# Designing a minibinder against a bacterial S4 domain protein

The target is a bacterial RNA-binding S4 domain-containing protein: MPSSENETPPAQADRIDKWLWAVRVFKTRGLAADACRSGWVRVDEHAVKPAREVRAGEGVTVRQGLVTRTLRVVAIPRSRVGAKLVPEYCEELTPPGEFEQAREHRVQQVLARAPGAGRPTKRDRRALDRFLGRE

The starting binder is a helical miniprotein of 66 residues: SYMELYQELQLDPEFDEKIYLYAKYGDEEAFNYMIRNYGLTEEEVRALAEIEAVYGAEAEAEEAEQ

This is the structural model for those sequences.
Amino acid sequence: MPSSENETPPAQADRIDKWLWAVRVFKTRGLAADACRSGWVRVDEHAVKPAREVRAGEGVTVRQGLVTRTLRVVAIPRSRVGAKLVPEYCEELTPPGEFEQAREHRVQQVLARAPGAGRPTKRDRRALDRFLGRE
Amino acid sequence: SYMELYQELQLDPEFDEKIYLYAKYGDEEAFNYMIRNYGLTEEEVRALAEIEAVYGAEAEAEEAEQ
């Protein structure tokens, strides 16, 4: 067996935005923090701030578009881990149908849409600019 | 919202590759690919590329630190 079991004491807690990034739910820390601020990350059924600490055993739900992922904190890594190590730190409890439903929706959008259809609303553009810090 | 769309499409690694190529290099084939294969409008692709420009650069910086 690899000898990693004896080398590093595990962290007891970490910020939820950093943990989500570390277990590869989001590709950057900033994206994870922004998802928290948007209300897409919940613990105990309540939206949480990016700095909310999480510990092993806690359940986290994350909305990523049409997919709501349900996760359990298994452990707190010190830094972002490689994809094959993720299951040691994060348990994916999301029903498999969630991912398939999102894929099916995208296929329907492709089949139904001609290029150039679906103009953004002023509300959509303004919300994006606010999110990006341009207002 | 565009952020919700961005988050959804980031679950697809192929989209992640195409939006990176367009946002960073102006790759016209990636632009057209996303319109054709993801049912996106030109404005949607441009908005997603604005988001990718922020987070893609952050991702590269974070990887370089590791």
């Amino acid at each position: 067996m690899p000898s990693s079991e004896n080398e590093t004491p595990p962290a007891q807690a970490d910020r939820i935005d950093k943990w989500l990034w570390a277990v590869r739910v989001f590709k950057t820390r900033g994206l994870a923090a922004d998802a928290c601020r948007s209300g897409w990350v919940r613990v105990d059924e309540h939206a949480v701030k990016p700095a909310r600490e999480v510990r092993a055993g806690e359940g986290v739900t994350v909305r990523q578009g049409l997919v709501t992922r349900t996760l359990r904190v298994v452990a707190i890594p010190r830094s972002r881990v490689g994809a094959k190590l993720v299951p040691e730190y994060c348990e994916e409890l999301t029903p498999p149908g969630e991912f398939e439903q999102a894929r099916e929706h995208r296929v329907q959008q492709v089949l139904a849409r001609a290029p150039g259809a679906g103009r953004p609303t002023k509300r959509d553009r303004r919300a994006l600019d606010r999110f990006l810090g341009r207002e | 919202s565009y952020m919700e769309l961005y988050q959804e499409l980031q679950l697809d690694p192929e989209f992640d590759e195409k939006i990176y190529l367009y946002a960073k290099y102006g790759d016209e084939e990636a632009f057209n690919y996303m319109i054709r294969n993801y049912g996106l409008t030109e404005e949607e692709v441009r908005a997603l590329a604005e988001i990718e420009a922020v987070y893609g650069a952050e991702a590269e910086a974070e990887e370089a630190e590791q």

The binder's first helix lies against target Phe26, Leu31, Trp40 and the stretch from Arg63 to Val67. Its fourth helix meets target Trp21 and the region from Lys27 to Asp34, while its middle reaches a target helix bearing Arg106 and Arg113. All structures and binding effects here are predicted by computation, not measured in a laboratory.

Each step makes replacements in the baseline, the best binder so far, and is compared with it.

Step 1. Tyr6Glu ranks far lower than the starting design. The tyrosine rests on target Leu31 and hydrogen bonds to Lys27, whereas the variant has no reliable bound position. A charged carboxylate is probably a poor substitute for an aromatic ring beside leucine.

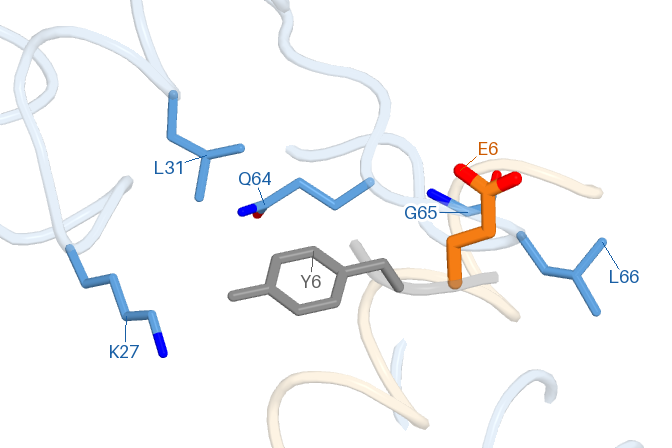
Tyr6Glu overlaid on the earlier pose near target Lys27 and Leu31, with the old side chain gray, the new one orange and target residues blue. In every panel, a dashed line is a polar contact in that particular model; the description keeps to bonds found in a majority of the models.

Step 2. Glu50Gln ranks higher and becomes the baseline. This fourth-helix position makes no stable contact with the target before or after. The replacement removes a negative charge, but the contacts do not explain the gain.

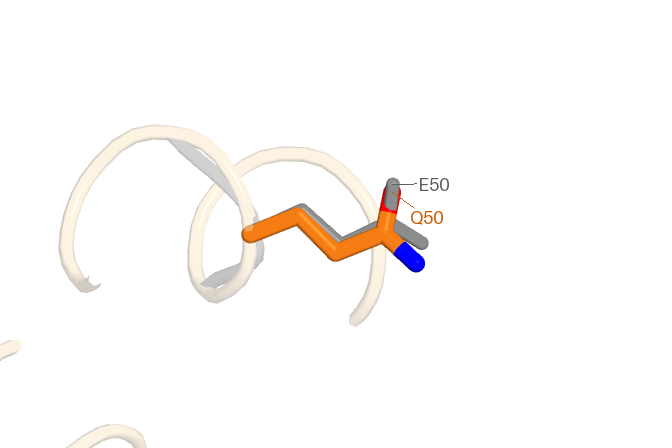
Glu50Gln, with the old binder overlaid on the new pose and no target residue near enough to draw.

Step 3. With Leu11Phe, the design ranks much lower. The first-helix leucine fits against target Gln64 and Val67, and with phenylalanine the binder cannot be placed confidently. Both are hydrophobic, so the ring's size or shape is the likely problem.

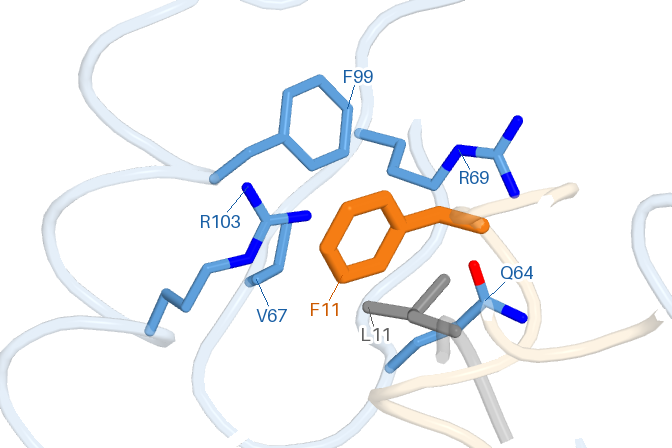
Leu11Phe beside target Gln64, Val67 and Arg69.

Step 4. Glu28Ile and Gln66His together rank far lower. Position 28, in the third helix, stays off the interface, and the binder's last residue loses its faint contact with target Trp21 and Arg80. The binder shifts, gaining packing through Glu8 and Leu11 but losing the hold of Met3 and Glu4 on target Trp40 and of Glu4 on Arg63. Neither replacement can be blamed alone.

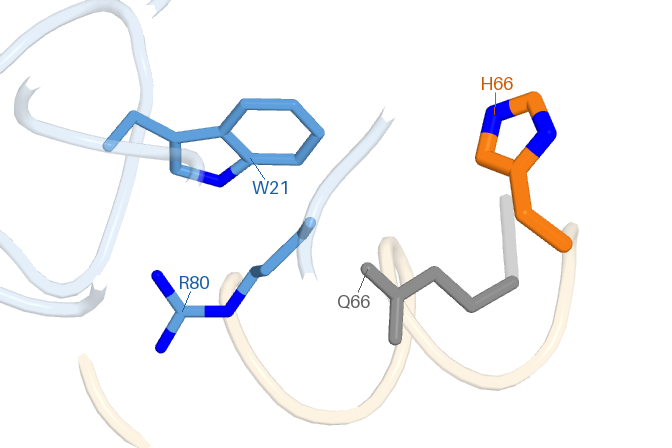
Gln66His with target Trp21 and Arg80.

Step 5. Glu4Ala leaves the ranking about level and is not kept. The first-helix glutamate lies against target Trp40 and forms a salt bridge with Arg63, while alanine only grazes Gly65. Those interactions apparently add little net benefit, as is common for charges exposed to water.

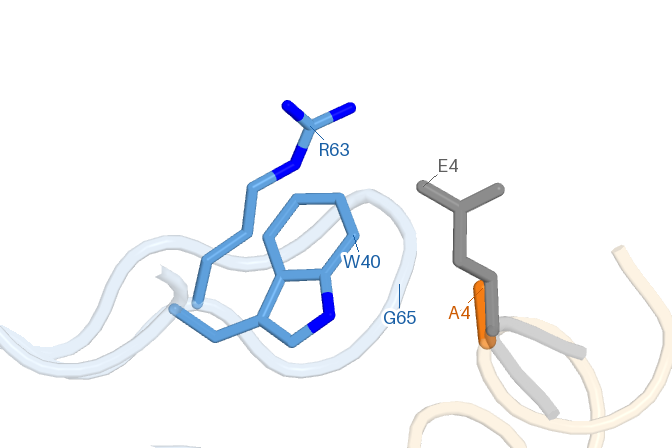
Glu4Ala near target Trp40, Arg63 and Gly65.

Step 6. Leu5Phe sends the design far lower. Although this first-helix leucine only brushes target Arg106, the variant has no dependable pose. So light a contact does not explain the loss, though the ring may be hard to accommodate.

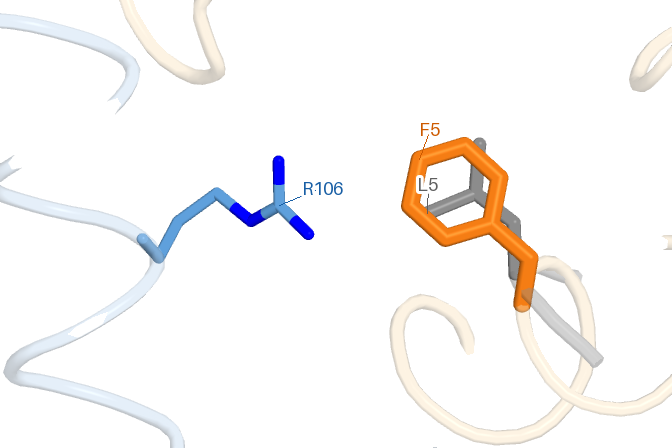
Leu5Phe overlaid on the earlier pose beside target Arg106.

Step 7. The pair Gln7Ile and Val45Ala ranks higher, and both carry forward. In the baseline, Gln7 of the first helix contacts target Phe26, Trp40 and Gln64. Isoleucine keeps these and also reaches Leu31, while binder position 45 has no lasting contact either way. A nonpolar side chain plausibly suits this largely hydrophobic patch, but the step does not separate the two replacements.

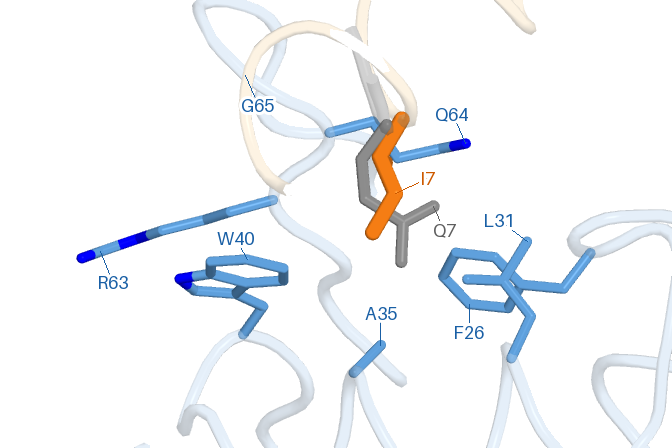
Gln7Ile among target Phe26, Leu31, Trp40 and Gln64.

Step 8. Combining Gln10Arg with Glu62Asp ranks much lower. Gln10, in the first helix, hydrogen bonds to target Lys27, and Glu62, in the fourth, bonds to target Trp21 and the Arg29 backbone. No convincing pose remains. Arginine may repel the lysine, aspartate may be too short to reach its partners, or both.

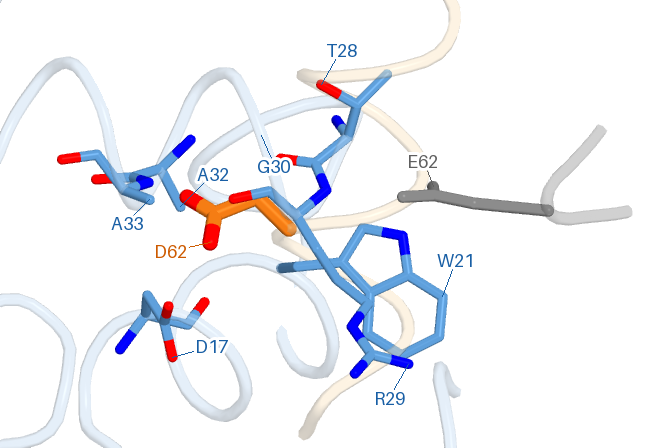
Glu62Asp overlaid on the earlier pose near target Trp21, Thr28 and Arg29.

Step 9. Leu40Trp ranks far lower. This loop position trades a glancing contact with target Arg106 for one with Arg113. The first helix gains contacts, but binder Tyr38 loses its backbone hydrogen bond to target Arg106, suggesting that the bulky ring disturbs the neighboring backbone.

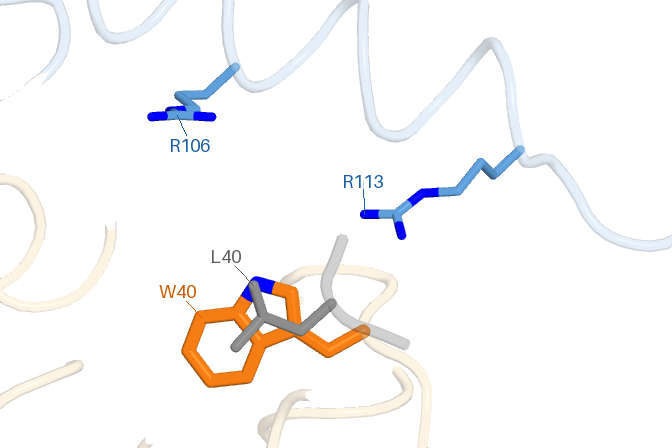
Leu40Trp with target Arg106 and Arg113.

Step 10. Met3Tyr also falls far lower. Methionine, early in the first helix, sits against target Trp40, which tyrosine hardly reaches, and binder Tyr38 again loses its bond to target Arg106. A flexible side chain may follow the tryptophan's surface better than a rigid ring.

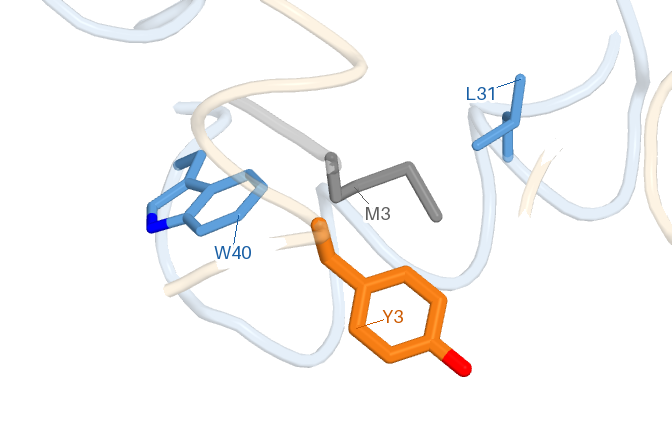
Met3Tyr beside target Leu31 and Trp40.

Step 11. Ile7Leu with Ala59Gln ranks higher, giving a new baseline. Leucine keeps isoleucine's packing partners and adds a backbone hydrogen bond to target Gln64. In the fourth helix, Gln59 settles against target Lys27, which alanine only skimmed. Binder Glu8 also exchanges packing on target Gly65 for a bond to the Leu66 backbone. Leucine's better fit in helices and glutamine's longer reach could each contribute.

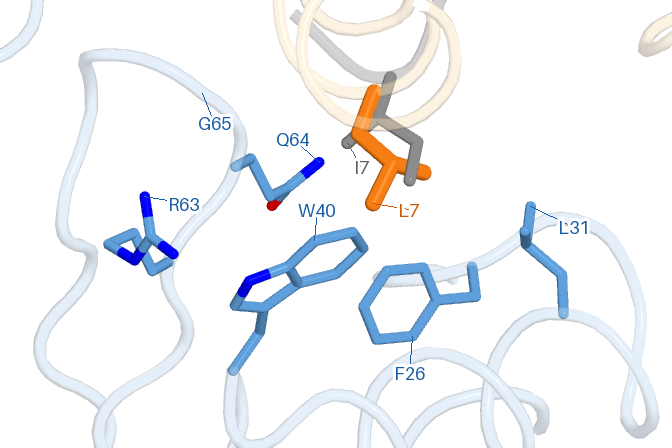
Ile7Leu among target Phe26, Leu31, Trp40 and Gln64.

Step 12. Glu8Gly plus Glu62Leu ranks far lower. In the first helix, glycine gives up Glu8's salt bridge to target Arg106 and its hold on Leu66. Leucine cannot make Glu62's hydrogen bonds to target Trp21 and Arg29, and binder Glu58 lets go of target Thr28. Polar contacts fail in both helices, so the cost cannot be assigned to one.

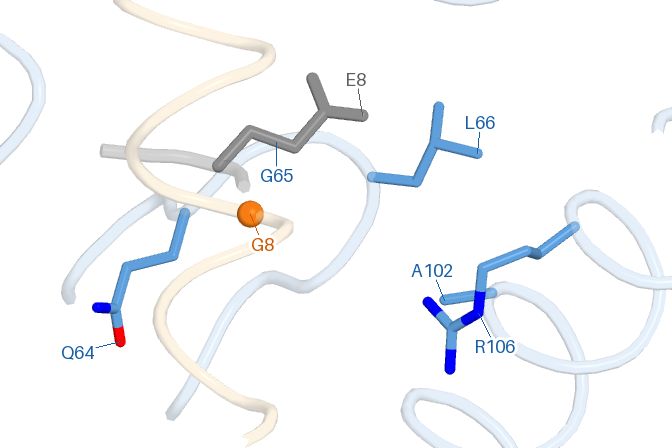
Glu8Gly near target Gln64, Gly65, Leu66 and Arg106.

Step 13. Glu4Asp ranks lower. Aspartate retains the salt bridge to target Arg63 but leaves Trp40, and binder Leu7 loses its backbone bond to target Gln64. Alanine also left Trp40 without penalty on an earlier baseline, so a likelier cause is that aspartate suits the helix poorly or tugs it out of place.

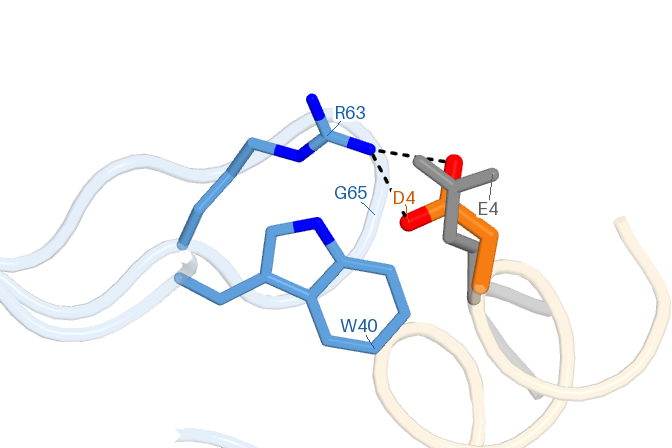
Glu4Asp with target Trp40, Arg63 and Gly65.

Step 14. On its own, Glu8Ser ranks much lower. Serine makes only fleeting contact with target Gln64 to Leu66, losing both the Leu66 backbone bond and the Arg106 salt bridge. Binder Leu9 and Tyr38 move their packing from target Arg106 to Phe131. Glutamate's length and charge seem to organize this part of the interface.

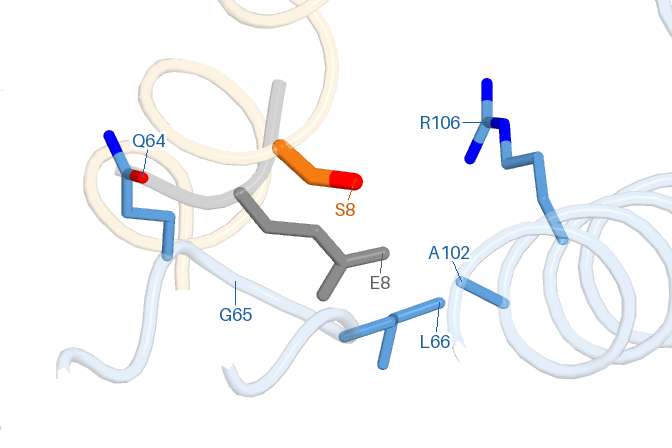
Glu8Ser near target Gln64, Leu66 and Arg106.

Step 15. A design carrying Glu4Trp and Glu8Thr ranks far lower. Tryptophan leaves target Trp40 and Arg63 for Leu66 and Gln109. Threonine preserves the contacts with target Leu66 but not the Arg106 salt bridge. That fits a need for negative charge at position 8, although the tryptophan may share responsibility.

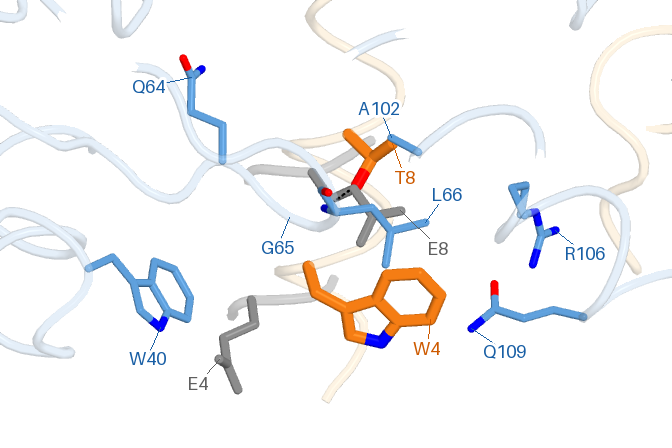
Glu4Trp and Glu8Thr with target Trp40, Leu66, Arg106 and Gln109.

Step 16. Met3Val and Glu4Tyr jointly rank much lower. Both new side chains still lie against target Trp40, and tyrosine gains Gly65 while losing the Arg63 salt bridge. Since that bridge was dispensable in step 5, the contacts offer no clear explanation.

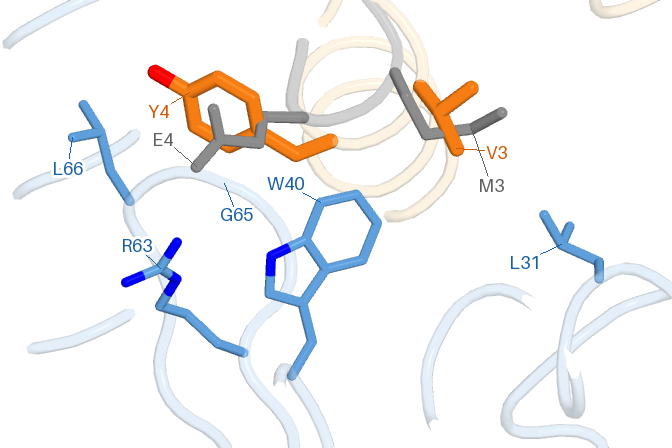
Met3Val and Glu4Tyr near target Trp40, Arg63 and Gly65.

Step 17. Asn37Met with Glu62Leu ranks lower. Position 37, in the third helix, loses a marginal contact with target Val110, and position 62 again detaches from target Trp21, Thr28 and Arg29. Binder Gln10 and Glu58 lose hydrogen bonds too, despite new packing by Leu11 and Tyr55. The missing polar contacts are a plausible cause, though neither replacement is tested alone.

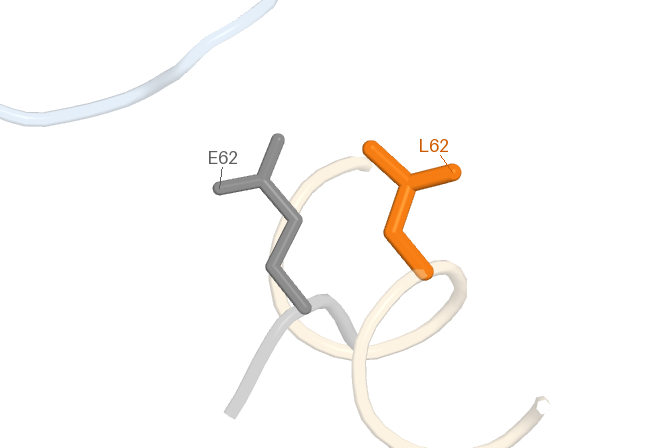
Glu62Leu, with the old binder overlaid on the new pose and no target residue within drawing range.

Step 18. Together, Leu7Glu and Gln59Asn rank far lower. Leu7 had nestled among target Phe26, Leu31 and Trp40, with Gln59 against target Lys27, and the variant has no trustworthy placement. Burying a charge in that hydrophobic patch is probably costly, and the shorter asparagine may also matter.

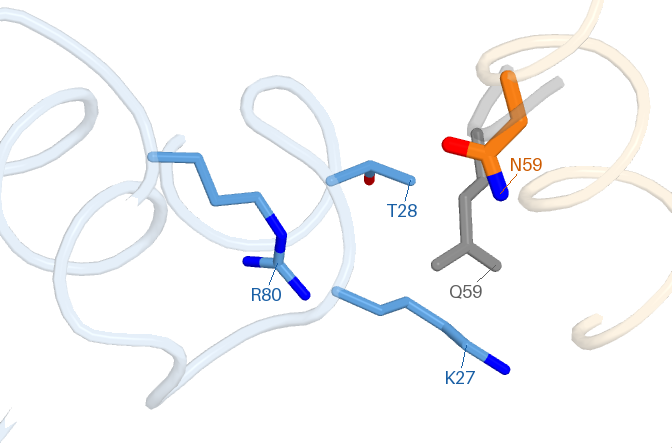
Gln59Asn overlaid on the earlier pose near target Lys27, Thr28 and Arg80.

Step 19. Glu44Gln ranks about the same, so the baseline stands. This fourth-helix residue loses its salt bridge to target Arg113, while binder Glu14 gains one with target Arg130. Either the original pair contributes little or the new one compensates.

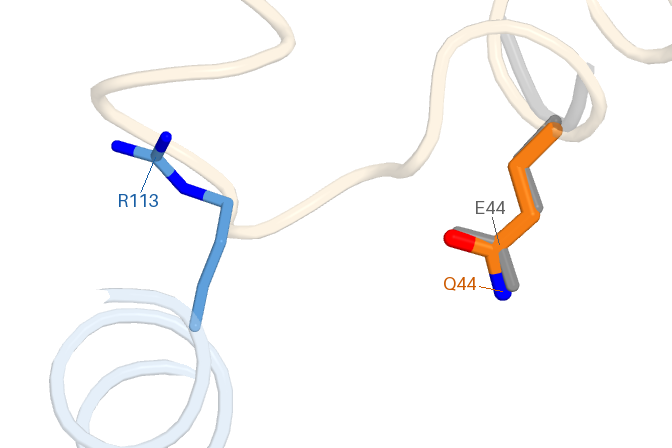
Glu44Gln beside target Arg113.

The best design comes from step 11 and ranks far higher than the start, with a confidently predicted interface. It carries Gln7Leu, Val45Ala, Glu50Gln and Ala59Gln: SYMELYLELQLDPEFDEKIYLYAKYGDEEAFNYMIRNYGLTEEEARALAQIEAVYGAEQEAEEAEQ

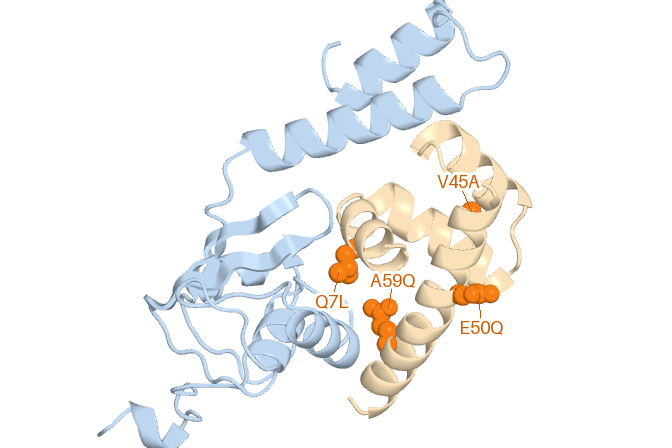
The final complex, with the target pale blue, the binder pale orange and side chains that differ from the start as orange spheres.

The predictions favor a closely fitted first helix. Binder position 7 does best with leucine against target Phe26, Leu31 and Trp40, though every change there came with a second replacement. Single replacements support keeping flexible Met3 on target Trp40, aromatic Tyr6 on target Leu31 and aliphatic Leu11 by target Val67. They also support glutamate at position 8, which links the target's Leu66 backbone to its Arg106.

Across the rest of the site, the favored side chains are polar and long enough to reach: binder Gln10 and Gln59 at target Lys27, and binder Glu62 at target Trp21 and Arg29. That evidence comes entirely from paired replacements. Glutamine is preferred at binder position 50 despite making no steady contact, while the salt bridges of binder Glu4 and Glu44 look optional.

For predicted binding, the changes to avoid are aromatic rings at binder positions 3, 5, 11 and 40, aspartate at 4, negative charge at 6 and probably 7, and short neutral side chains at 8.